Side-chain replacements in an antibody against SdhE

The target was SdhE from Neisseriales, a small assembly factor that helps attach FAD to succinate dehydrogenase.

Target sequence: MSELIDPIEKKRVRWRSRRGLLELDLVLTRFLAERYDQLTPDEFAAYVRILDLPDTEFLELVNGKVETDDVTLAPIVAMLRSV

Starting antibody Fv: VH: QVQLVQSGAEVKKPGSSVKVSCKASGYTFTGNRMHWVRQAPGQGLEWMGIINTYDGETYYNQRFKGRVTITADESTSTAYMELSSLRSEDTAVYYCARRNPGDYNYWYWGQGTLVTVSS VL: DIVMTQTPLSLSVTPGQPASISCRSSQSLLLFSIALELHWYLQKPGQSPQLLIYKVSNRFSGVPDRFSGSGSGTDFTLKISRVEAEDVGVYYCMQDGGIDATFGQGTKLEIK

Modelled complex:
């Protein structure tokens, strides 16, 4: 049984997932539709951390141009790349 | 080169409604957040609400008790704010403001629309 | 709701002297899943608000380096190291939660 994530915090994070950069927003739109509602609390926390990246670094990570050293982010990066 | 151009000043009677428009250009309108803020004469800024132009979802300041409705028309890149059951206390300059795309959530502001509610 | 409280509400400053404006939030901006952002705006007479400082301490493009921001959690400060005549207006702190926003009451800066 997954732990509850506060609905308003889920909404805030969903709204922060709109960045205004078209290519990144297309990926995040698919992620929000396909995976977001099924995130575990740990996966949700990792997603919140990755949203704090500058958009250009975030896009390069999602596009596979760079890799992350942070083992806690690797599963979310894999999800974003798969959508 | 982002521009937010708002509709012109309005004079309204108490009990009526006003609908202020905010036309966006110079960025992708869909998928960006648009805020509405007002400022009564000589007073501070008061946040009214927001629309996510991706899906039309809104969130409102509860102090307006359901009197505010924010909508958007993607085909014209225009957001609207309607305030109903107007009172003299609603006399204010009404601003639209959109979140800057990219890494930061700071805002670009429209020029403001004066709405005067006279008894 | 998060309340942002500014002090002072009014400043009268001799040109060349420093000024300091405090902004306090009713809750720590760090207690949310995604941290709420703190920005400073200046509204010059007859104009829309203009961004000065974003995310606590970052000067917006074109903002002179005499402006600085600092703070964390609940307590934030805008400093002007040497006030100039062009700095006249009302300063607002704002928290941006991504879905909602709250302004401080504003601090009116005037030249003595």
């Amino acid at each position: 049984m997954s732990e509850l994530i506060d609905p308003i915090e889920k909404k805030r994070v969903r709204w922060r997932s709109r960045r205004g950069l078209l290519e990144l927003d297309l990926v995040l739109t698919r992620f929000l539709a396909e995976r977001y509602d099924q995130l575990t609390p740990d996966e949700f926390a990792a997603y919140v951390r990755i949203l704090d990246l500058p958009d250009t670094e975030f896009l390069e990570l999602v596009n596979g141009k760079v890799e992350t050293d942070d083992v806690t982010l690797a599963p979310i990066v894999a999800m974003l790349r798969s959508v | 080169q982002v521009q937010l151009v708002q509709s012109g000043a309005e004079v309204k009677k108490p009990g009526s409604s006003v609908k202020v428009s905010c036309k966006a250009s110079g960025y992708t309108f869909t998928g960006n957040r648009m805020h509405w803020v007002r400022q009564a004469p000589g007073q501070g800024l008061e946040w009214m609400g927001i629309i996510n132009t991706y899906d039309g979802e809104t969130y409102y300041n509860q102090r307006f008790k359901g009197r505010v409705t924010i909508t958007a028309d993607e085909s014209t890149s225009t957001a609207y704010m309607e305030l109903s059951s107007l009172r003299s206390e609603d006399t204010a300059v009404y601003y639209c403001a959109r979140r800057n795309p990219g890494d930061y959530n700071y805002w670009y502001w429209g020029q403001g629309t004066l709405v005067t509610v006279s008894s | 709701d998060i309340v942002m409280t500014q002090t002072p509400l009014s400043l009268s400053v001799t040109p060349g002297q420093p000024a300091s404006i405090s902004c306090r939030s009713s809750q720590s901006l760090l207690l949310f899943s995604i941290a709420l952002e703190l920005h400073w705006y200046l509204q010059k007479p007859g104009q829309s608000p203009q961004l000065l400082i974003y995310k606590v301490s970052n000067r917006f493009s074109g903002v002179p380096d005499r402006f600085s921001g600092s703070g964390s959690g609940t307590d934030f400060t805008l400093k002007i190291s040497r006030v100039e005549a062009e700095d006249v207006g009302v300063y607002y702190c704002m928290q941006d939660g991504g879905i909602d926003a709250t302004f401080g009451q504003g601090t009116k800066l005037e030249i003595k």

The starting site centred on a largely basic helix bearing Glu9, Lys11, Arg12, Trp15 and Arg16, and on the following loop, Arg18 to Gly20. Target residues have no prefix here, while H: and L: mark the antibody's heavy and light chains, each numbered sequentially. Nothing was measured in a laboratory; all structures and effects on binding were model predictions. Each trial altered the incumbent, the best design so far.

1. The first replacements were H:Arg33→Trp and L:Ile34→Ser. The arginine had rested on Trp15, and the isoleucine on Val13, Arg16 and Leu51. The variant was about level by the score, so the starting design remained the incumbent. H:Trp33 lay against Trp15 and hydrogen-bonded to its backbone, while L:Ser34 only grazed Arg16. A gain on one chain may have offset a loss on the other.

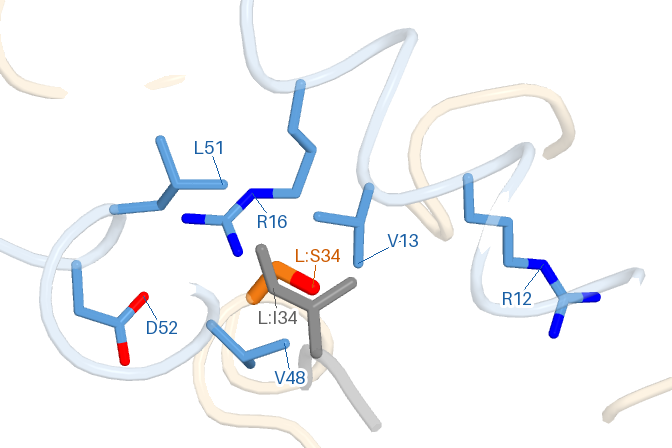
L:Ile34→Ser is shown near Val13, Arg16 and Leu51, with the old side chain gray, the new one orange and target residues blue. Here and below, any dashes link polar atoms that lie close in one sampled model; the text counts only contacts that most of the models share.

2. H:Asp103→Pro altered a residue with no steady contact, and L:Asp100→Asn one that had formed a salt bridge with Arg12. Predicted binding hardly changed, and neither was kept. The proline found no partner and the asparagine merely brushed Arg12, suggesting that this salt bridge was dispensable here.

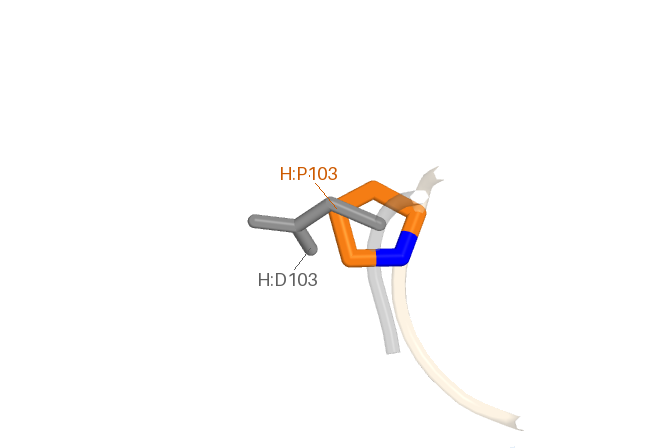
H:Asp103→Pro is shown with no target residue close enough to draw.

3. Next came H:Asn105→Gln and L:Ser33→Asn. The asparagine had made no lasting contact, whereas the serine had touched Glu9 and bonded to it through its own backbone. The modelled interface was about as good as before, and the incumbent stayed. L:Asn33 hydrogen-bonded to Glu9 and reached Phe44, while H:Gln105 remained unengaged. One polar contact had probably stood in for another.

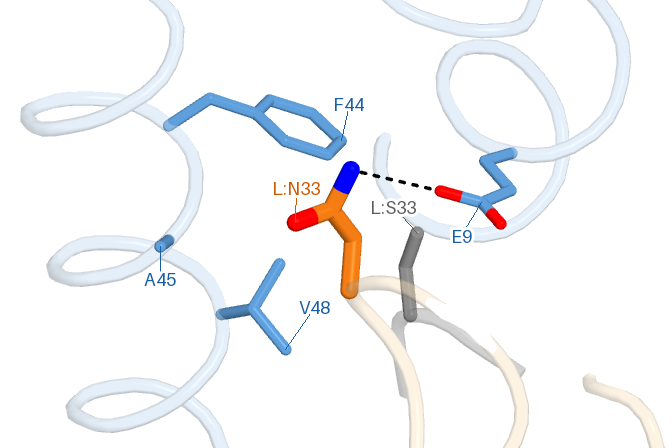
L:Ser33→Asn is shown with Glu9, Phe44, Ala45 and Val48.

4. H:Arg33→Trp, beside Trp15, was now paired with L:Lys55→Asn, at a position without a steady partner. This was a poorer predicted binder and was dropped. It could not be placed confidently on the target, so contacts offered no explanation. The tryptophan's tolerance in trial 1 cast some suspicion on the light-chain replacement.

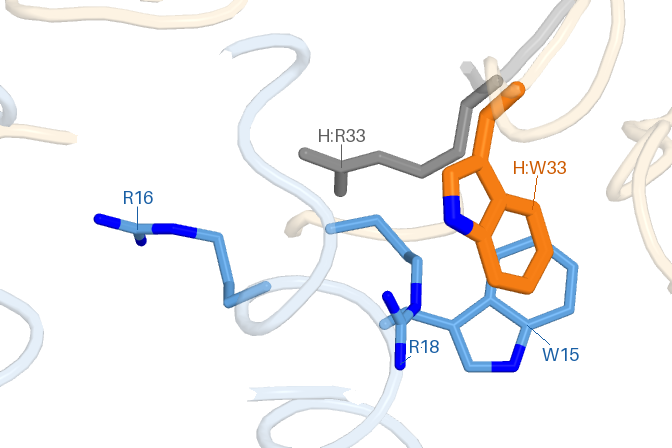
H:Arg33→Trp is overlaid on the earlier pose beside Trp15, Arg16 and Arg18.

5. H:Asn52→Met changed a neighbour of Trp15, and H:Asp103→Trp a residue lacking stable contacts. The score scarcely separated the variant from the incumbent, which was retained. The methionine touched Trp15 and Arg18, and the tryptophan reached Pro54. Extra nonpolar contact was apparently not enough.

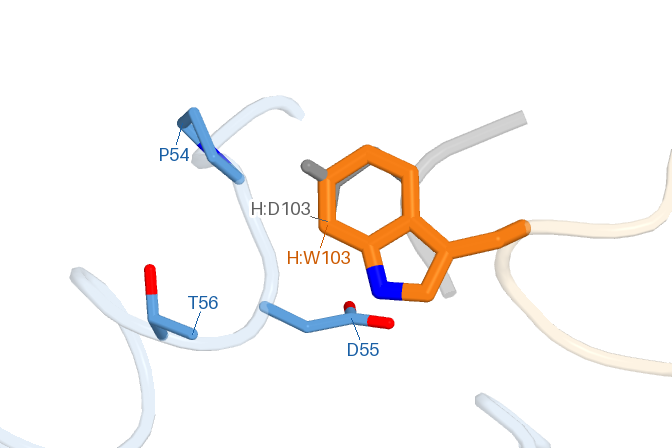
H:Asp103→Trp is shown with Pro54, Asp55 and Thr56.

6. H:Arg33→Trp and H:Asn52→Asp replaced two residues that had both leaned on Trp15. The modelled interface improved, and this design became the incumbent. Both new side chains still touched Trp15, and H:Asp52 added a salt bridge to Arg18. An aromatic ring beside the target's tryptophan and an acid beside its arginine plausibly worked together, though neither was tested alone.

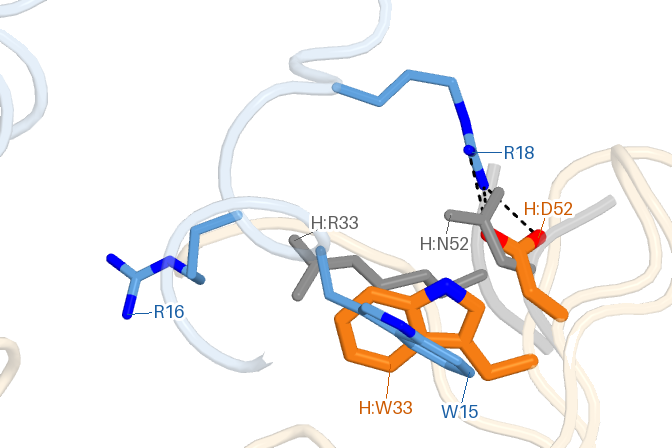
H:Arg33→Trp and H:Asn52→Asp are shown with Trp15, Arg16 and Arg18.

7. L:Leu36→Phe and L:Asp100→Ile changed two partners of Arg12, one nonpolar and one salt-bridged. The variant was inferior by the score and was discarded. The phenylalanine still met Arg12, but the isoleucine did not. The heavy chain gained contacts with Arg19 and Gly20 while losing others with Ile8 and Trp15. Since asparagine had been tolerated at L:100, lost polarity or added bulk may have mattered more than lost charge.

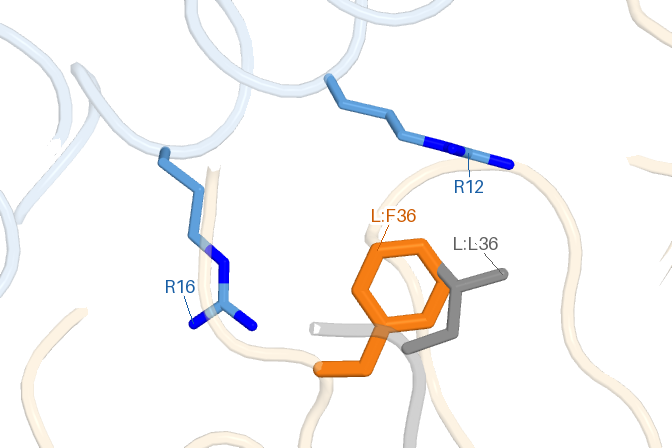
L:Leu36→Phe is shown with Arg12 and Arg16.

8. The next pair was H:Asp52→Leu and L:Ile34→Asp. The aspartate had engaged Trp15 and Arg18, and the isoleucine Val13 and Arg16. The result, a far poorer predicted binder, was rejected. No reliable pose emerged, but leucine could not have kept the salt bridge, and a charge beside nonpolar Val13 may have been costly.

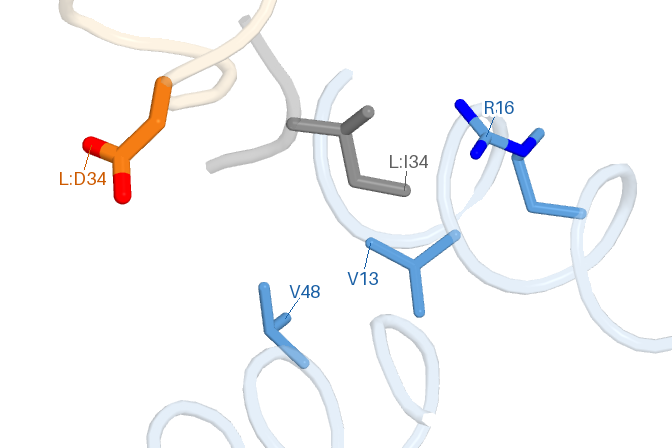
L:Ile34→Asp is overlaid on the earlier pose beside Val13, Arg16 and Val48.

9. H:Gly102→Arg replaced a residue that had skimmed Arg18, and L:Asp100→Arg the acid paired with Arg12. The modelled interface deteriorated sharply, leaving the incumbent in place. The variant's position on the target was uncertain. Repulsion between two new positive charges and an arginine-rich site was a likely cause.

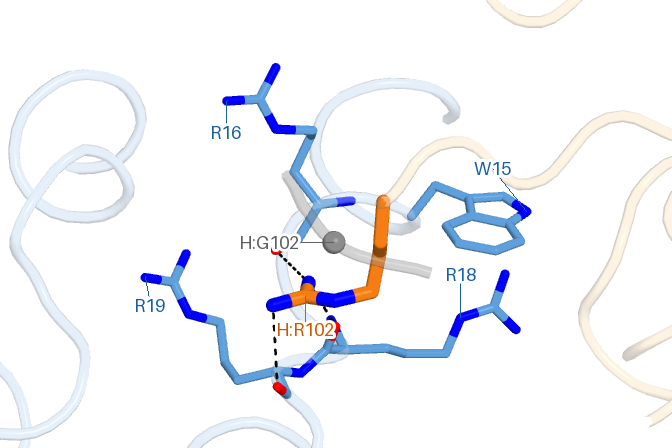
H:Gly102→Arg is shown with Trp15, Arg16, Arg18 and Arg19.

10. H:Tyr54→Glu and L:Phe32→Tyr replaced rings that had rested against Arg18 and Glu9, respectively. By the score this design was inferior, and it was set aside. The glutamate formed a salt bridge with Arg18, and the tyrosine touched Glu9 and Phe44. However, L:Ser33 lost its backbone bond to Glu9, L:Leu36 left Arg12 and H:Tyr59 left Ile8. These losses may have outweighed the local gains.

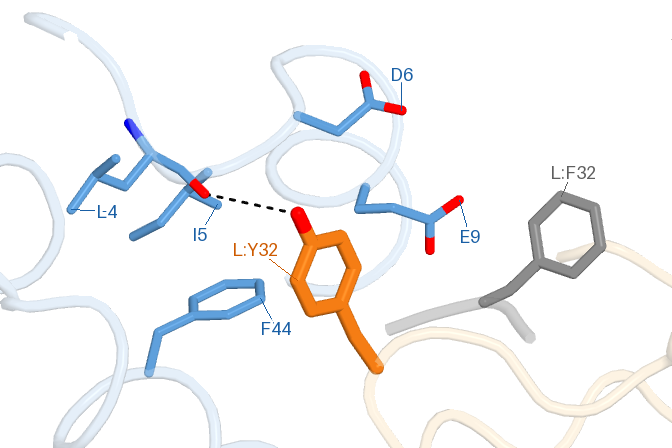
L:Phe32→Tyr is shown with Ile5, Asp6, Glu9 and Phe44.

11. H:Tyr54→Phe, next to Arg18, accompanied L:Ser33→Thr, where the serine had hydrogen-bonded to Glu9 and touched Phe44. Predicted binding was essentially unchanged, and neither was adopted. Threonine preserved those interactions and reached Val48, while phenylalanine only grazed Arg18. The two conservative changes may have been minor or may have cancelled.

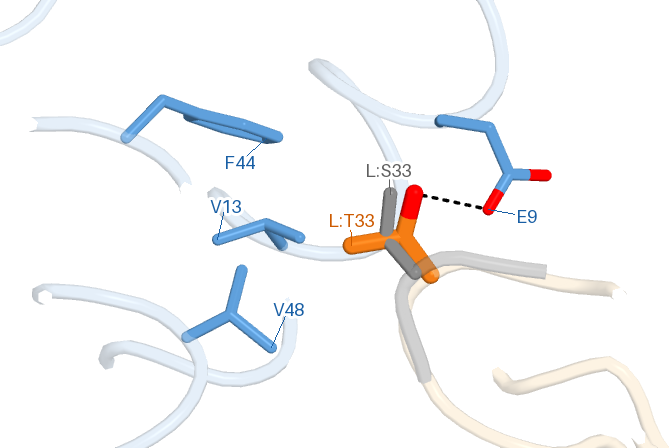
L:Ser33→Thr is shown with Glu9, Val13, Phe44 and Val48.

12. L:Phe32→Met and L:Ser33→Asn altered adjacent partners of Glu9, the serine also having touched Phe44. The modelled interface deteriorated, and the incumbent stood. Neither new residue held a steady contact, and L:Leu36 slipped from Arg12, although H:Glu57 settled against Lys11. Because the asparagine had been tolerated beside L:Phe32 in trial 3, that ring may have helped seat the loop.

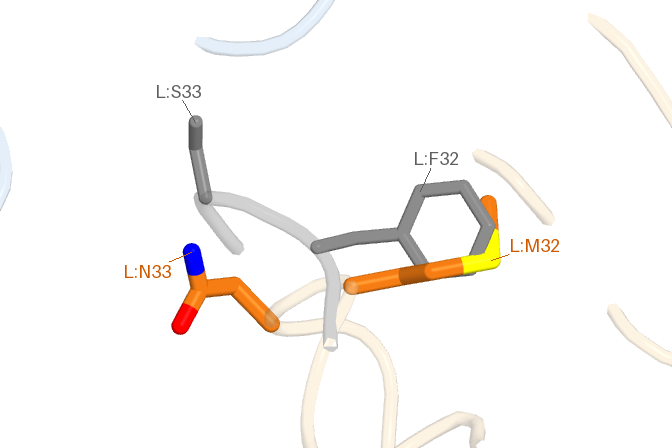
L:Phe32→Met and L:Ser33→Asn are shown with no target residue close enough to draw.

13. H:Thr58→Ser was combined with L:Leu36→Ile. The threonine had brushed Lys11, and the leucine had lain along Arg12. A poorer predicted binder resulted and was not kept. The serine had no stable contact, the isoleucine scarcely reached Arg12, and heavy-chain contacts with Ile8, Trp15 and Arg18 were lost. Leucine and isoleucine differ only in branching, so shape may have mattered here.

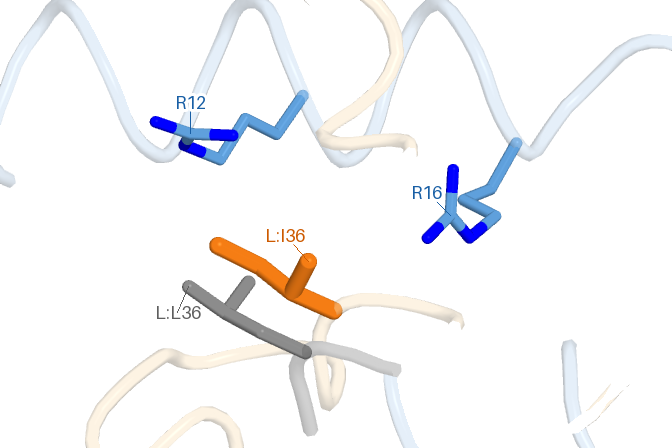
L:Leu36→Ile is shown with Arg12 and Arg16.

14. L:Ile34→Ser came with L:Ala35→Arg. The isoleucine had touched Val13 and Arg16, while the alanine had no regular partner. This design was superior by the score and became the incumbent. L:Ser34 hydrogen-bonded to Glu9 and Arg12, and L:Arg35 lay against Val48 and formed a salt bridge with the target's Asp52. H:Tyr104 also met Arg16, though L:Ser33 and L:Gly97 each gave up a hydrogen bond. The serine had brought no net gain in trial 1, so the benefit probably depended on the arginine or on the combination.

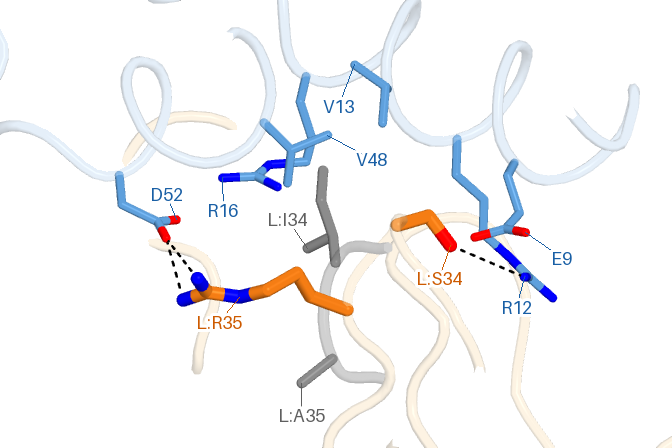
L:Ile34→Ser and L:Ala35→Arg are shown with the target's Glu9, Arg12, Val48 and Asp52.

15. H:Gly102→Asp and L:Gly97→Leu replaced glycines that had lightly touched Arg19 and Arg12, respectively. The variant proved far inferior by the score and was abandoned. No trustworthy pose was obtained. Both charges at H:102 had now accompanied large losses, hinting at a need for glycine's small size or flexibility, although the partner replacements could have been responsible.

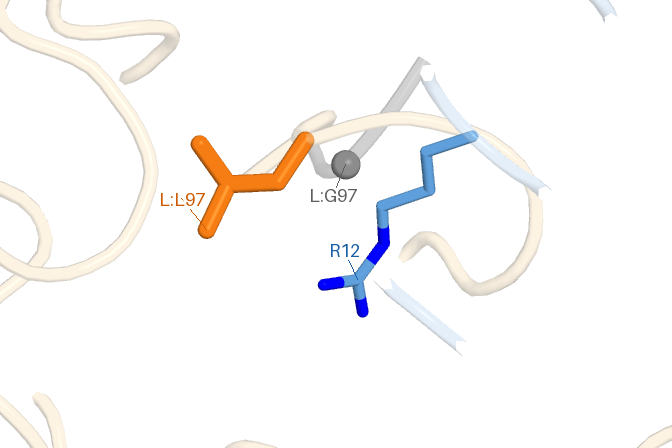
L:Gly97→Leu is overlaid on the earlier pose beside Arg12.

16. H:Trp33→Tyr and L:Ile99→Gln changed two neighbours of Trp15, the isoleucine also having touched Lys11 and Arg12. The modelled interface deteriorated greatly, and both were rejected. The pose shifted: the tyrosine bonded to the Trp15 backbone and touched Trp15 and Arg18, while the glutamine lost Lys11. H:Tyr59 left Ile8 and Lys11, and H:Asp103 gained contacts that brought it near the like-charged Asp55. Less hydrophobic cover around Trp15 may have let the antibody slide.

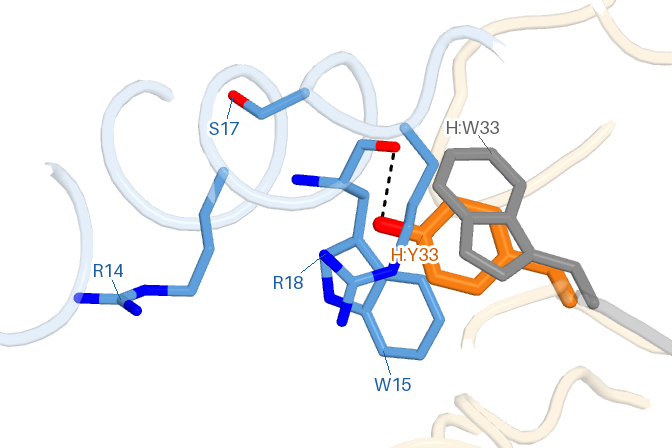
H:Trp33→Tyr is shown with Arg14, Trp15, Ser17 and Arg18.

17. H:Asp103→Tyr and L:Gly98→Ala replaced two residues without steady contacts. The variant was a better predicted binder and took over as incumbent. The tyrosine lay across the target's Asp52, Leu53 and Pro54, with a backbone hydrogen bond to Asp55, and the alanine touched Arg12. L:Gly97 regained its bond to Arg12, while a few heavy-chain contacts lapsed. Exchanging an acid for a ring beside an acidic patch plausibly helped, as might the added methyl group, but their contributions were not separated.

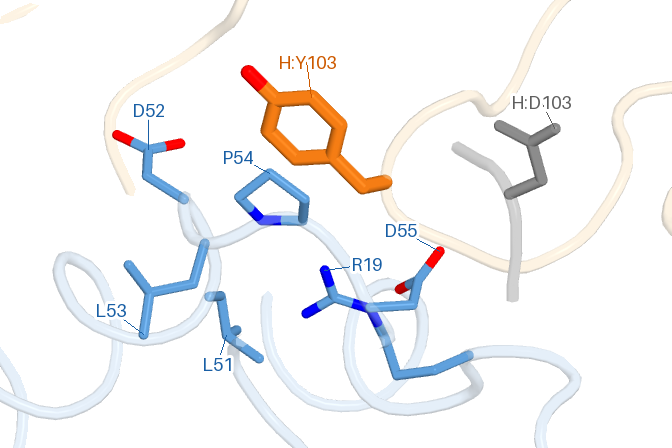
H:Asp103→Tyr is shown with the target's Asp52, Leu53, Pro54 and Asp55.

The design from trial 17 was the best overall and a far better predicted binder than the start, with moderate confidence in its modelled interface. It carried H:Arg33→Trp, H:Asn52→Asp, H:Asp103→Tyr, L:Ile34→Ser, L:Ala35→Arg and L:Gly98→Ala.

Final sequences: VH: QVQLVQSGAEVKKPGSSVKVSCKASGYTFTGNWMHWVRQAPGQGLEWMGIIDTYDGETYYNQRFKGRVTITADESTSTAYMELSSLRSEDTAVYYCARRNPGYYNYWYWGQGTLVTVSS VL: DIVMTQTPLSLSVTPGQPASISCRSSQSLLLFSSRLELHWYLQKPGQSPQLLIYKVSNRFSGVPDRFSGSGSGTDFTLKISRVEAEDVGVYYCMQDGAIDATFGQGTKLEIK

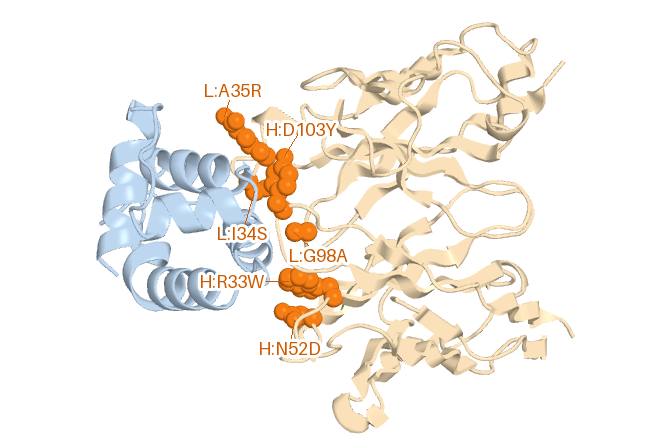
The final complex is shown with the target pale blue, the antibody pale orange and side chains that differ from the start as orange spheres.

Against this target, the predictions favored hydrophobic cover for Trp15, supplied by H:Trp33, H:Ile50 and L:Ile99. Around it, acids met the basic residues: H:Asp52 with Arg18, H:Glu57 with Lys11, L:Glu37 with Arg16 and L:Asp100 with Arg12, although asparagine was tolerated at the last position. Near Glu9 and Arg12, they favored phenylalanine at L:32, small hydroxyl-bearing residues at L:33 and L:34, leucine at L:36 and a small residue at L:98. L:Arg35 and H:Tyr103 extended the interface over the stretch from Val48 to Asp55, though in the final model the arginine lay near the like-charged Arg49 and no longer showed its salt bridge.

The predictions disfavored designs that added positive charge facing the basic site, exchanged salt-bridging acids for hydrophobic residues, put a polar residue at L:99 or enlarged H:Gly102 and L:Gly97. Because every replacement was tested with a partner, each of these single-position preferences remained an inference.